Student: The target is a bacterial copper type II ascorbate-dependent monooxygenase C-terminal domain-containing protein.

Target sequence: MYAASTVVFRIPPGKADYAVKAQHRFQRDGLLLSLQPHMHYRGKSFRYEAQYPDGRKELLLNVPDYDFNWQHKYVFAEPKWLPRGTTLRAIGVYDNSAANPYNPDPTKEVFFGLQSEEEMFIGYFGVIWNAPKSAAKD

Starting nanobody: EVQLVESGGGQVETGGSLRLSCQASGSTGSKYIFAWFRQRPGKEREFVATIIDEFGIETYGSSVKGRFTISRDNAKSTVYLQMNSLKPEDTAVYYCYAQNPFGFSWGQGTQVTVSS

Modelled complex:
């Protein structure tokens, strides 16, 4: 399991739409199998995008209503081959406002931490490296 | 580094079945992703099946879904490919593949030939 992740973020108190981004540049050809967003209680939305070496962009997954208590692994119907040099981007939004009913404390500035009252930003992905281009339908 | 030894290839009639095995040895204490690939005559090597995680979630190439089943025996460090309802277009060299965070290995391949 690999990740597009960061531990470098500070979520202001009361901020309803705080964006965090991370990426993973493919150093090898990869056969992408699955995606699994991970944030804690302030997680609002999460998406994955691919930027190919030729500059083309593709939305891979959009989770507009993220729920920490229901963390899905999203499995491709067919594995997706991505060439070396592709950048896999994870883009998440947090809601640290009092309007978020799951927010442990909207008055707190929030950083990376292992406890659920803290936050994480991890775009997990399952990949087979050095896979030949063969599973793509096209 | 892991070493992979495949077995179970051979000749079979259309509609028949074969079971391929892949025995992993060497550095097998690590958590490995196992997969099957195949190379049909004149084609590039293509994905057949993998076990995605420790819970046994599987995914298949579209041409084999519903006919092939991947399975794993962790105690034996062995991965299987049960191939049912075989067709002439399944004729290929079948390769076992193993990956962990430190590297990957291919098996030598085993020939499957499906006669009409």
């Amino acid at each position: 399991m690999y990740a597009a992740s960061t531990v470098v973020f500070r979520i202001p108190p009361g901020k309803a739409d705080y964006a965090v981004k991370a990426q993973h540049r493919f150093q090898r050809d990869g056969l992408l199998l699955s995606l699994q967003p991970h944030m804690h209680y302030r997680g609002k939305s999460f998406r994955y995008e691919a930027q190919y070496p030729d500059g083309r962009k593709e939305l891979l997954l959009n989770v507009p209503d993220y729920d920490f208590n229901w963390q899905h692994k999203y499995v491709f119907a067919e594995p997706k081959w991505l060439p070396r040099g592709t950048t896999l981007r994870a883009i998440g939004v947090y809601d640290n406002s009092a309007a978020n009913p799951y927010n442990p404390d909207p008055t707190k500035e929030v950083f990376f931490g292992l406890q659920s009252e803290e936050e994480m930003f991890i775009g997990y992905f399952g990949v087979i490296w050095n896979a030949p281009k063969s599973a793509a339908k096209d | 580094e892991v070493q992979l030894v495949e077995s179970g290839g051979g000749q079979v009639e259309t509609g028949g079945s074969l079971r391929l095995s892949c025995q992993a040895s060497g550095s097998t204490g690590s958590k490995y992703i196992f997969a099957w690939f195949r190379q049909r005559p004149g084609k590039e090597r293509e994905f057949v099946a993998t076990i995605i995680d420790e819970f046994g979630i599987e995914t298949y190439g579209s041409s084999v879904k519903g006919r092939f089943t991947i399975s794993r025996d962790n105690a034996k460090s062995t991965v299987y490919l049960q191939m049912n309802s075989l067709k002439p277009e399944d004729t290929a060299v079948y390769y076992c593949y193993a990956q962990n965070p430190f590297g990957f290995s291919w098996g030598q391949g085993t020939q499957v030939t499906v006669s009409s």

Tutor: All structures and outcomes here come from computation, not from laboratory measurement.

Student: Numbering each chain sequentially, what does Gln99→Arg in the nanobody's CDR3 do?

Tutor: It is predicted to weaken binding greatly. Gln99 hydrogen-bonds to the backbone of target Val127 and Trp129 and packs against Ile128 and Trp129. With arginine, no reliable complex emerges. Glutamine's amide can both donate and accept hydrogen bonds, which suits an exposed strand; the longer, charged arginine side chain only donates, and probably cannot fit the same way.

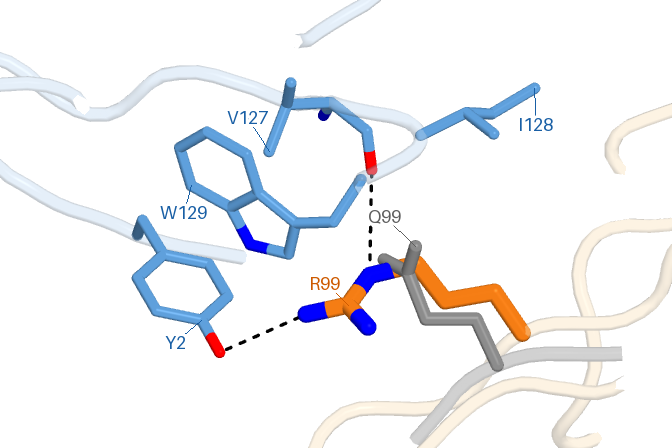
Gln99→Arg beside target Tyr2, Val127, Ile128 and Trp129, with the old side chain gray, the new one orange and target residues blue. In every panel, a dashed line is a polar contact in that particular model; the description keeps to bonds found in a majority of the models.

Student: What about Asp53→Ser/Ile57→Phe/Tyr97→Lys, across CDR2 and CDR3?

Tutor: This mutant is far less likely to bind, by the model, and its placement is uncertain. In the starting design, still the incumbent, Asp53 forms a salt bridge with target Lys73, Ile57 grazes Val75, and Tyr97 rests on Ile128 while hydrogen-bonding to the Trp129 backbone. Losing the charge pair or the aromatic ring could each be costly, but the mutations cannot be judged separately.

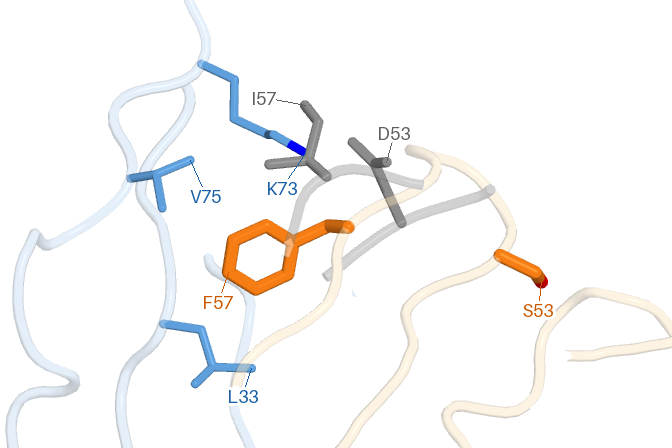
Ile57→Phe and Asp53→Ser with target Leu33, Lys73 and Val75.

Student: And Ile33→Gln, in CDR1?

Tutor: That is expected to enhance affinity, so it becomes the incumbent. Isoleucine only brushes target Val127 and Ile128, and glutamine adds a light touch on the target's Leu33. Elsewhere, binder Phe47 gains packing on Ile128 and Ile52 on Leu33, while Phe37 loses it on Leu31 and Gln99 on Trp129. The interface may settle differently, though these contacts do not clearly explain the gain.

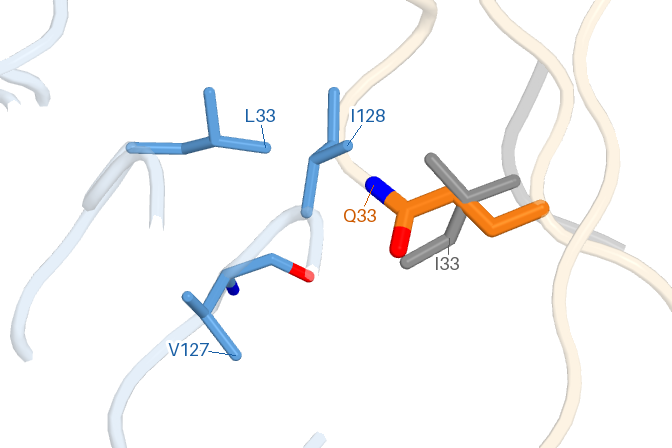
Ile33→Gln near target Leu33, Val127 and Ile128.

Student: Suppose we apply Gln33→Ile/Phe55→Asp/Asn100→Arg/Phe102→Pro, spanning all three CDRs?

Tutor: Binding is predicted to weaken, and the incumbent stays. Ile33 packs on target Ile128, Pro102 skims Arg28, and Arg100 loses asparagine's faint contact with Tyr2. Where Phe55 had no steady partner, Asp55 forms a salt bridge with target Lys73. However, binder Asp53 loses its own bridge to that lysine, and Ile52 comes off Val75. The new acid seems to replace an interaction instead of adding one.

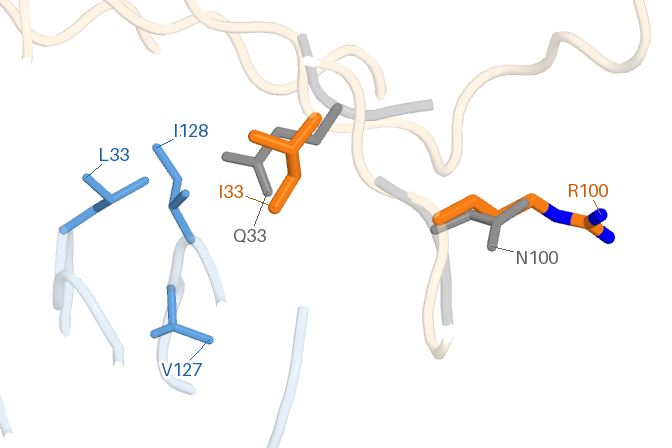
Gln33→Ile and Asn100→Arg, shown with target Leu33, Val127 and Ile128.

Student: How does Gln33→Ile/Ile52→Tyr/Phe55→Glu/Phe104→Val compare, again across the CDRs?

Tutor: The model makes it more likely to bind, and all four mutations carry forward. Ile33 now packs against target Leu33 and Ile128, and binder Gln99 regains its packing on Trp129. Tyr52 keeps isoleucine's contact with Leu33 but not Val75. Glu55 only grazes Lys73, leaving the Asp53 bridge intact, and Val104 lightly touches Trp129 and Asn130, where phenylalanine leaned on Asn130. Snugger hydrophobic packing may help, but no single mutation can take the credit.

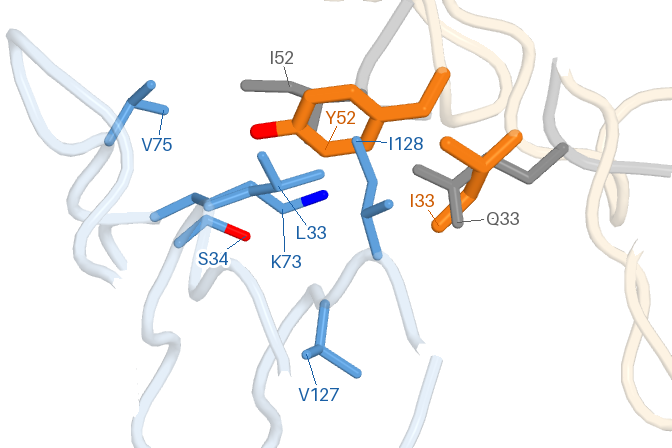
Ile52→Tyr and Gln33→Ile among target Leu33, Ser34, Lys73, Val75, Val127 and Ile128.

Student: What happens with Glu55→Gln/Pro101→Gly/Phe102→Pro, in CDR2 and CDR3?

Tutor: It is predicted to strengthen binding and takes over as incumbent. Gln55 gives up the marginal contact with target Lys73. Where Pro101 merely brushed target Tyr2, Gly101 makes a backbone hydrogen bond to it. Pro102 makes one to Arg28, whereas phenylalanine had no steady contact. Flexible glycine beside rigid proline plausibly shapes the loop so that its main chain meets the target.

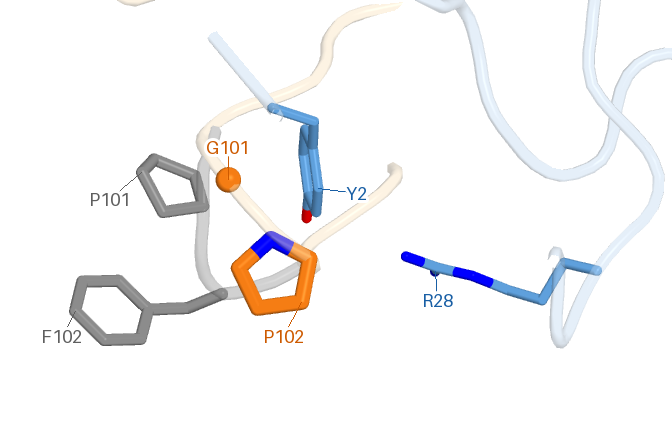
Pro101→Gly and Phe102→Pro with target Tyr2 and Arg28.

Student: Next is Thr59→Ile in CDR2, combined with Tyr97→Arg/Val104→Gly in CDR3.

Tutor: A large reduction in affinity is expected. Ile59 extends threonine's packing on target Pro79 to Leu33 and Val75, and Arg97 keeps tyrosine's contacts with Ile128 and Trp129. Gly104 loses valine's light touches on Arg28, Trp129 and Asn130. Binder Tyr52 gains a hydrogen bond to Ser34, but Thr50 leaves Ile128 and Pro102 loses its bond to Arg28. With gains and losses mixed, the contacts hardly account for so large a drop.

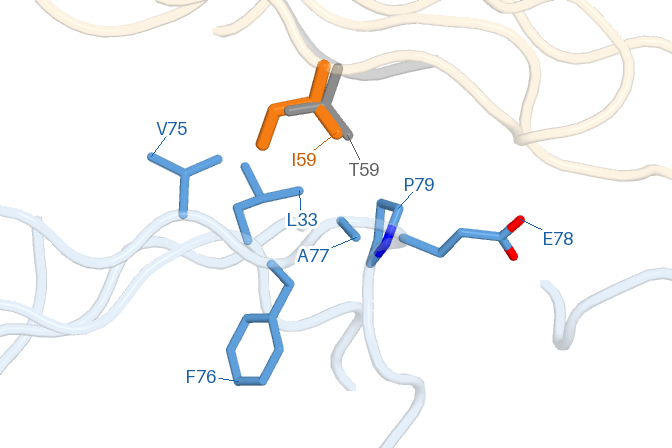
Thr59→Ile beside target Leu33 and the stretch from Val75 to Pro79.

Student: And Thr50→Ile/Tyr97→Leu/Gln99→Leu, in the same two loops?

Tutor: Predicted binding is much weaker, with no dependable pose. The incumbent's Thr50 sits against target Leu33 and Ile128, while Tyr97 and Gln99 hydrogen-bond to the backbone of the Val127 to Trp129 strand. Leucine side chains cannot form such bonds, so they may leave the strand's polar groups unpaired.

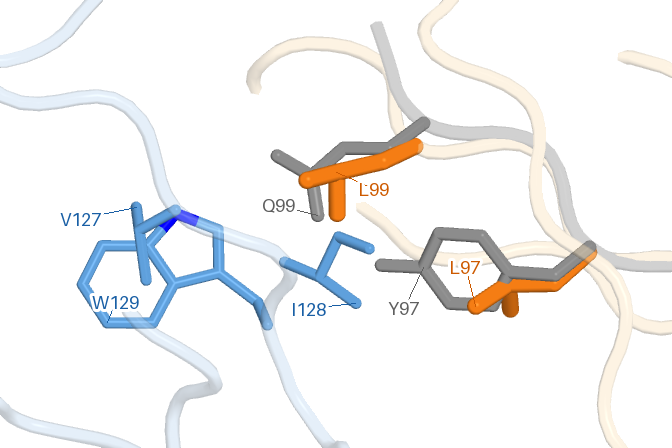
Gln99→Leu and Tyr97→Leu, overlaid on the incumbent's pose, with target Val127, Ile128 and Trp129.

Student: What does Gln99→Val do alone?

Tutor: By the model, the nanobody becomes far less likely to bind, and it cannot be placed with confidence. Valine is shorter and has no amide to pair with the backbone of target Val127 and Trp129. Together with the arginine result, this suggests that both glutamine's reach and its bonding pattern matter.

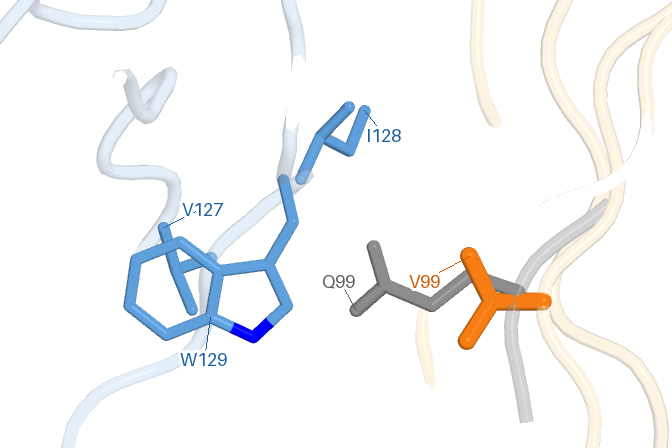
Gln99→Val, superimposed on the incumbent's pose, with target Val127, Ile128 and Trp129.

Student: How about Tyr52→Arg/Thr59→Pro in CDR2, together with Gln99→Ala?

Tutor: Affinity is expected to fall sharply, and no trustworthy complex forms. The mutations replace Tyr52, which packs on target Leu33, Thr59, which packs on Pro79, and the amide that bonds to Val127 and Trp129. Losing Gln99 might suffice, though a charge beside leucine or a backbone-restricting proline could add to the cost.

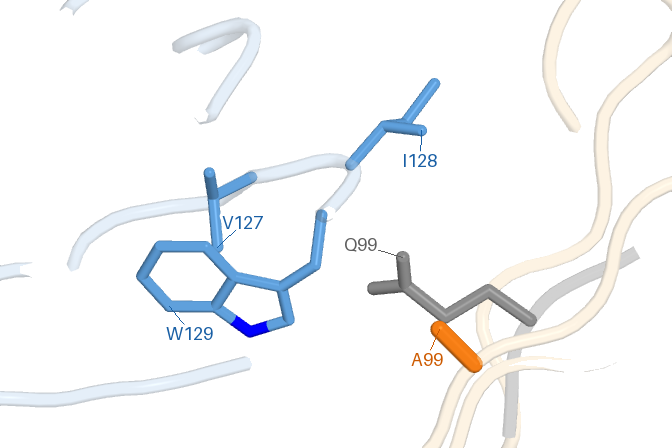
Gln99→Ala facing target Val127, Ile128 and Trp129.

Student: What comes of Asp53→Gly in CDR2 with Pro102→Asp/Val104→Pro in CDR3?

Tutor: The prediction is far weaker binding. Gly53 cannot form the salt bridge with target Lys73. Asp102 loses proline's backbone bond to Arg28 and finds no steady partner, despite that arginine's opposite charge. Pro104 packs on Asn130, which valine only grazed, but apparently this cannot offset the lost polar contacts.

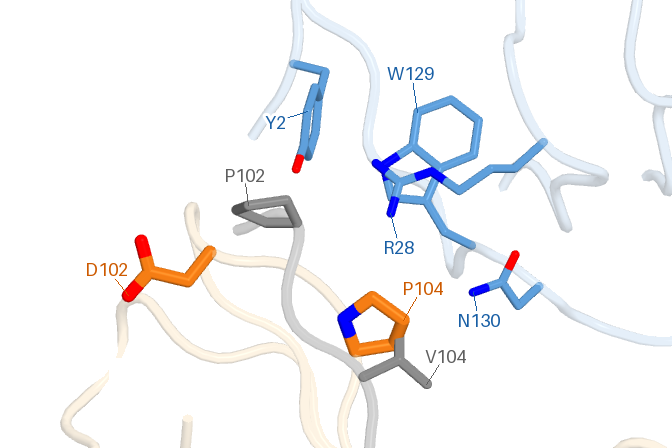
Val104→Pro and Pro102→Asp with target Tyr2, Arg28, Trp129 and Asn130.

Student: And Thr50→Phe/Tyr52→Thr/Thr59→Ile/Tyr97→Val, mostly in CDR2?

Tutor: This one is much less likely to bind, according to the model, which finds no convincing arrangement. Phenylalanine may crowd the space Thr50 occupies against target Leu33 and Ile128. Threonine removes the ring resting on Leu33, isoleucine alters the contact with Pro79, and valine cannot supply a side-chain hydrogen bond to Trp129. Which matters most is unresolved.

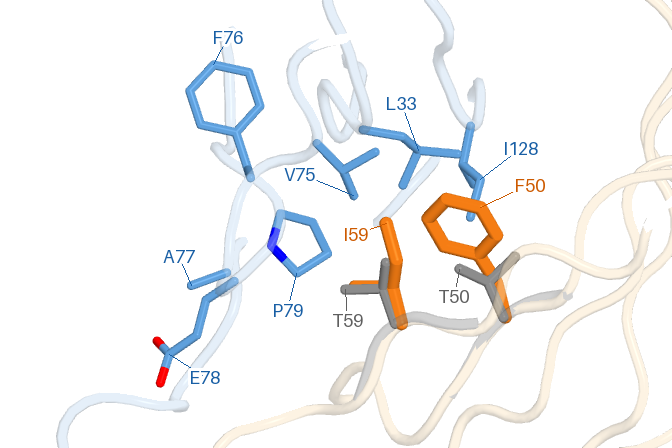
Thr50→Phe and Thr59→Ile, laid onto the incumbent's pose, with target Leu33, Val75 to Pro79, and Ile128.

Student: What is the effect of Gly101→Phe in CDR3?

Tutor: It is expected to reduce affinity. The ring packs against target Tyr2, but glycine's backbone hydrogen bond to that residue disappears. A new salt bridge elsewhere, from binder Lys43 to target Asp138, does not make up the difference. The main-chain bond seems worth more here than aromatic contact.

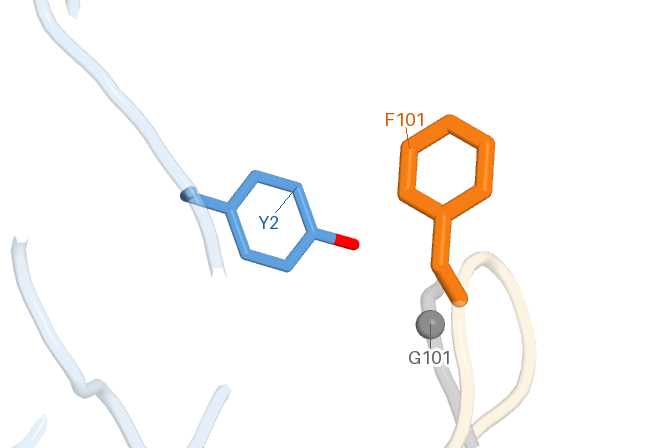
Gly101→Phe next to target Tyr2.

Student: And Gly101→Glu?

Tutor: Glutamate is also predicted to weaken binding. It packs on target Tyr2 and hydrogen-bonds to it, but glycine's backbone bond is again missing. Proline, phenylalanine and glutamate all lack that bond, which suggests the loop needs a conformation most accessible to glycine.

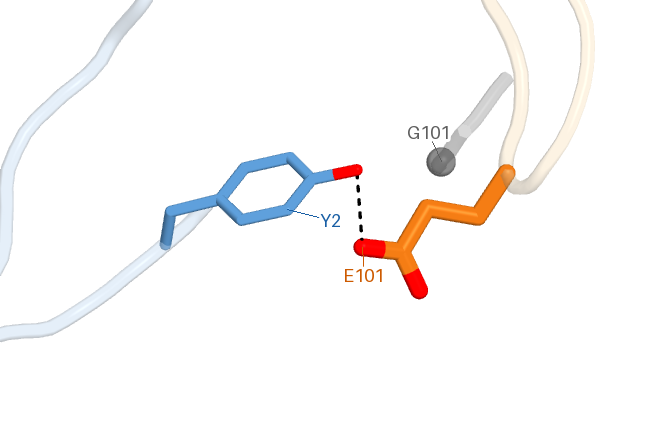
Gly101→Glu alongside target Tyr2.

Student: Back in CDR1, what about Ile33→Met?

Tutor: Expected affinity drops steeply. Methionine keeps isoleucine's packing on target Leu33 and Ile128 and adds Val127, while binder Phe47 gains contact with Ile128. These contacts do not explain the loss. Length alone is an unconvincing reason, since glutamine, also long and flexible, was favored in an earlier background.

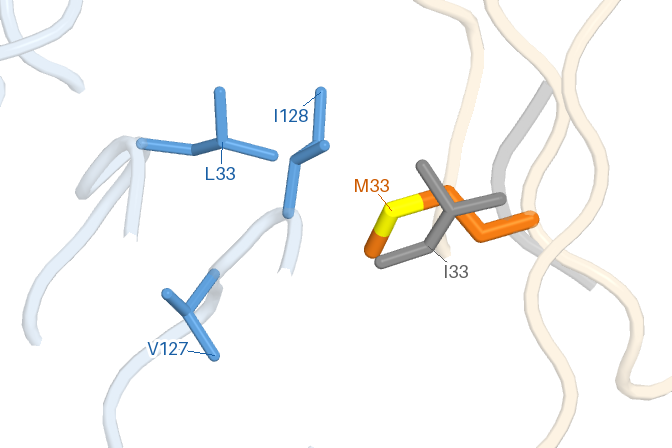
Ile33→Met against target Leu33, Val127 and Ile128.

Student: How does Tyr52→His/Asp53→Phe/Thr59→Ser/Pro102→Phe fare, in CDR2 and CDR3?

Tutor: It is predicted to weaken binding severely, leaving no credible pose. Smaller side chains replace those packing on target Leu33 and Pro79, Phe53 cannot form a salt bridge with Lys73, and Phe102 removes the proline whose backbone bonds to Arg28. Any of these could contribute.

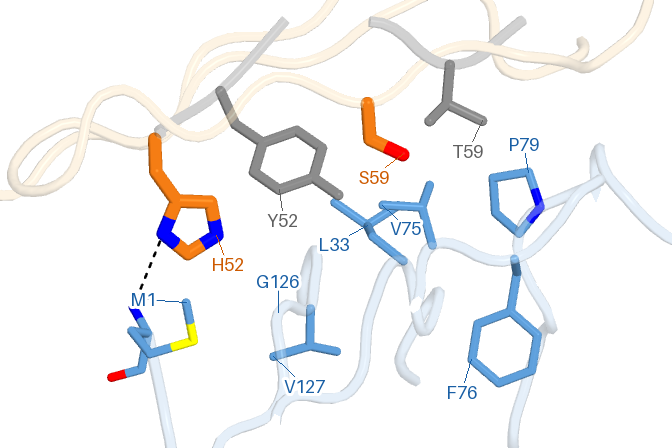
Thr59→Ser and Tyr52→His with target residues including Leu33, Val75, Pro79 and Val127.

Student: Which design comes out best overall?

Tutor: The one carrying Ile52→Tyr/Phe55→Gln/Pro101→Gly/Phe102→Pro/Phe104→Val relative to the start, with Ile33 restored. Its interface is modelled confidently, and it is predicted to bind far more strongly than the starting nanobody.

Final sequence: EVQLVESGGGQVETGGSLRLSCQASGSTGSKYIFAWFRQRPGKEREFVATIYDEQGIETYGSSVKGRFTISRDNAKSTVYLQMNSLKPEDTAVYYCYAQNGPGVSWGQGTQVTVSS

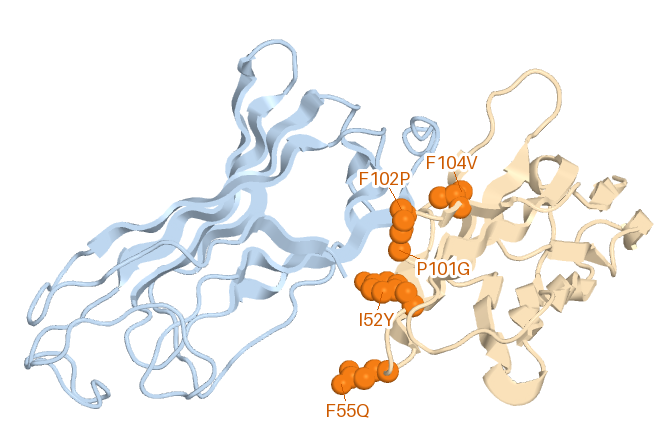
The whole final complex, with the target pale blue, the binder pale orange and side chains that differ from the start as orange spheres.

Student: So what does this target want from a binder?

Tutor: The predictions favor hydrogen bonds to the backbone of its Val127 to Trp129 strand, surrounded by well-fitted packing. Binder Gln99 has the clearest support, and Tyr97 bonds to the same strand. Further along CDR3, glycine at 101 and proline at 102 allow backbone bonds to target Tyr2 and Arg28.

Binder Ile33, Thr50 and Tyr52 cover the hydrophobic patch of target Leu33 and Ile128, while framework Phe37, Arg45 and Phe47 extend the contact over Leu31, Pro79 and Pro132. Thr59 also rests on Pro79, and Asp53 supplies the negative charge for Lys73. The case for keeping Thr50, Tyr52, Asp53, Thr59 and Tyr97 is less direct, because they only ever change in combinations.

The predictions argue against replacing Gln99, adding a side chain at 101 or using methionine at 33, and more tentatively against an aspartate at 55 competing for Lys73. Extra contacts alone are a poor guide to predicted affinity on this surface, especially when they cost a backbone hydrogen bond.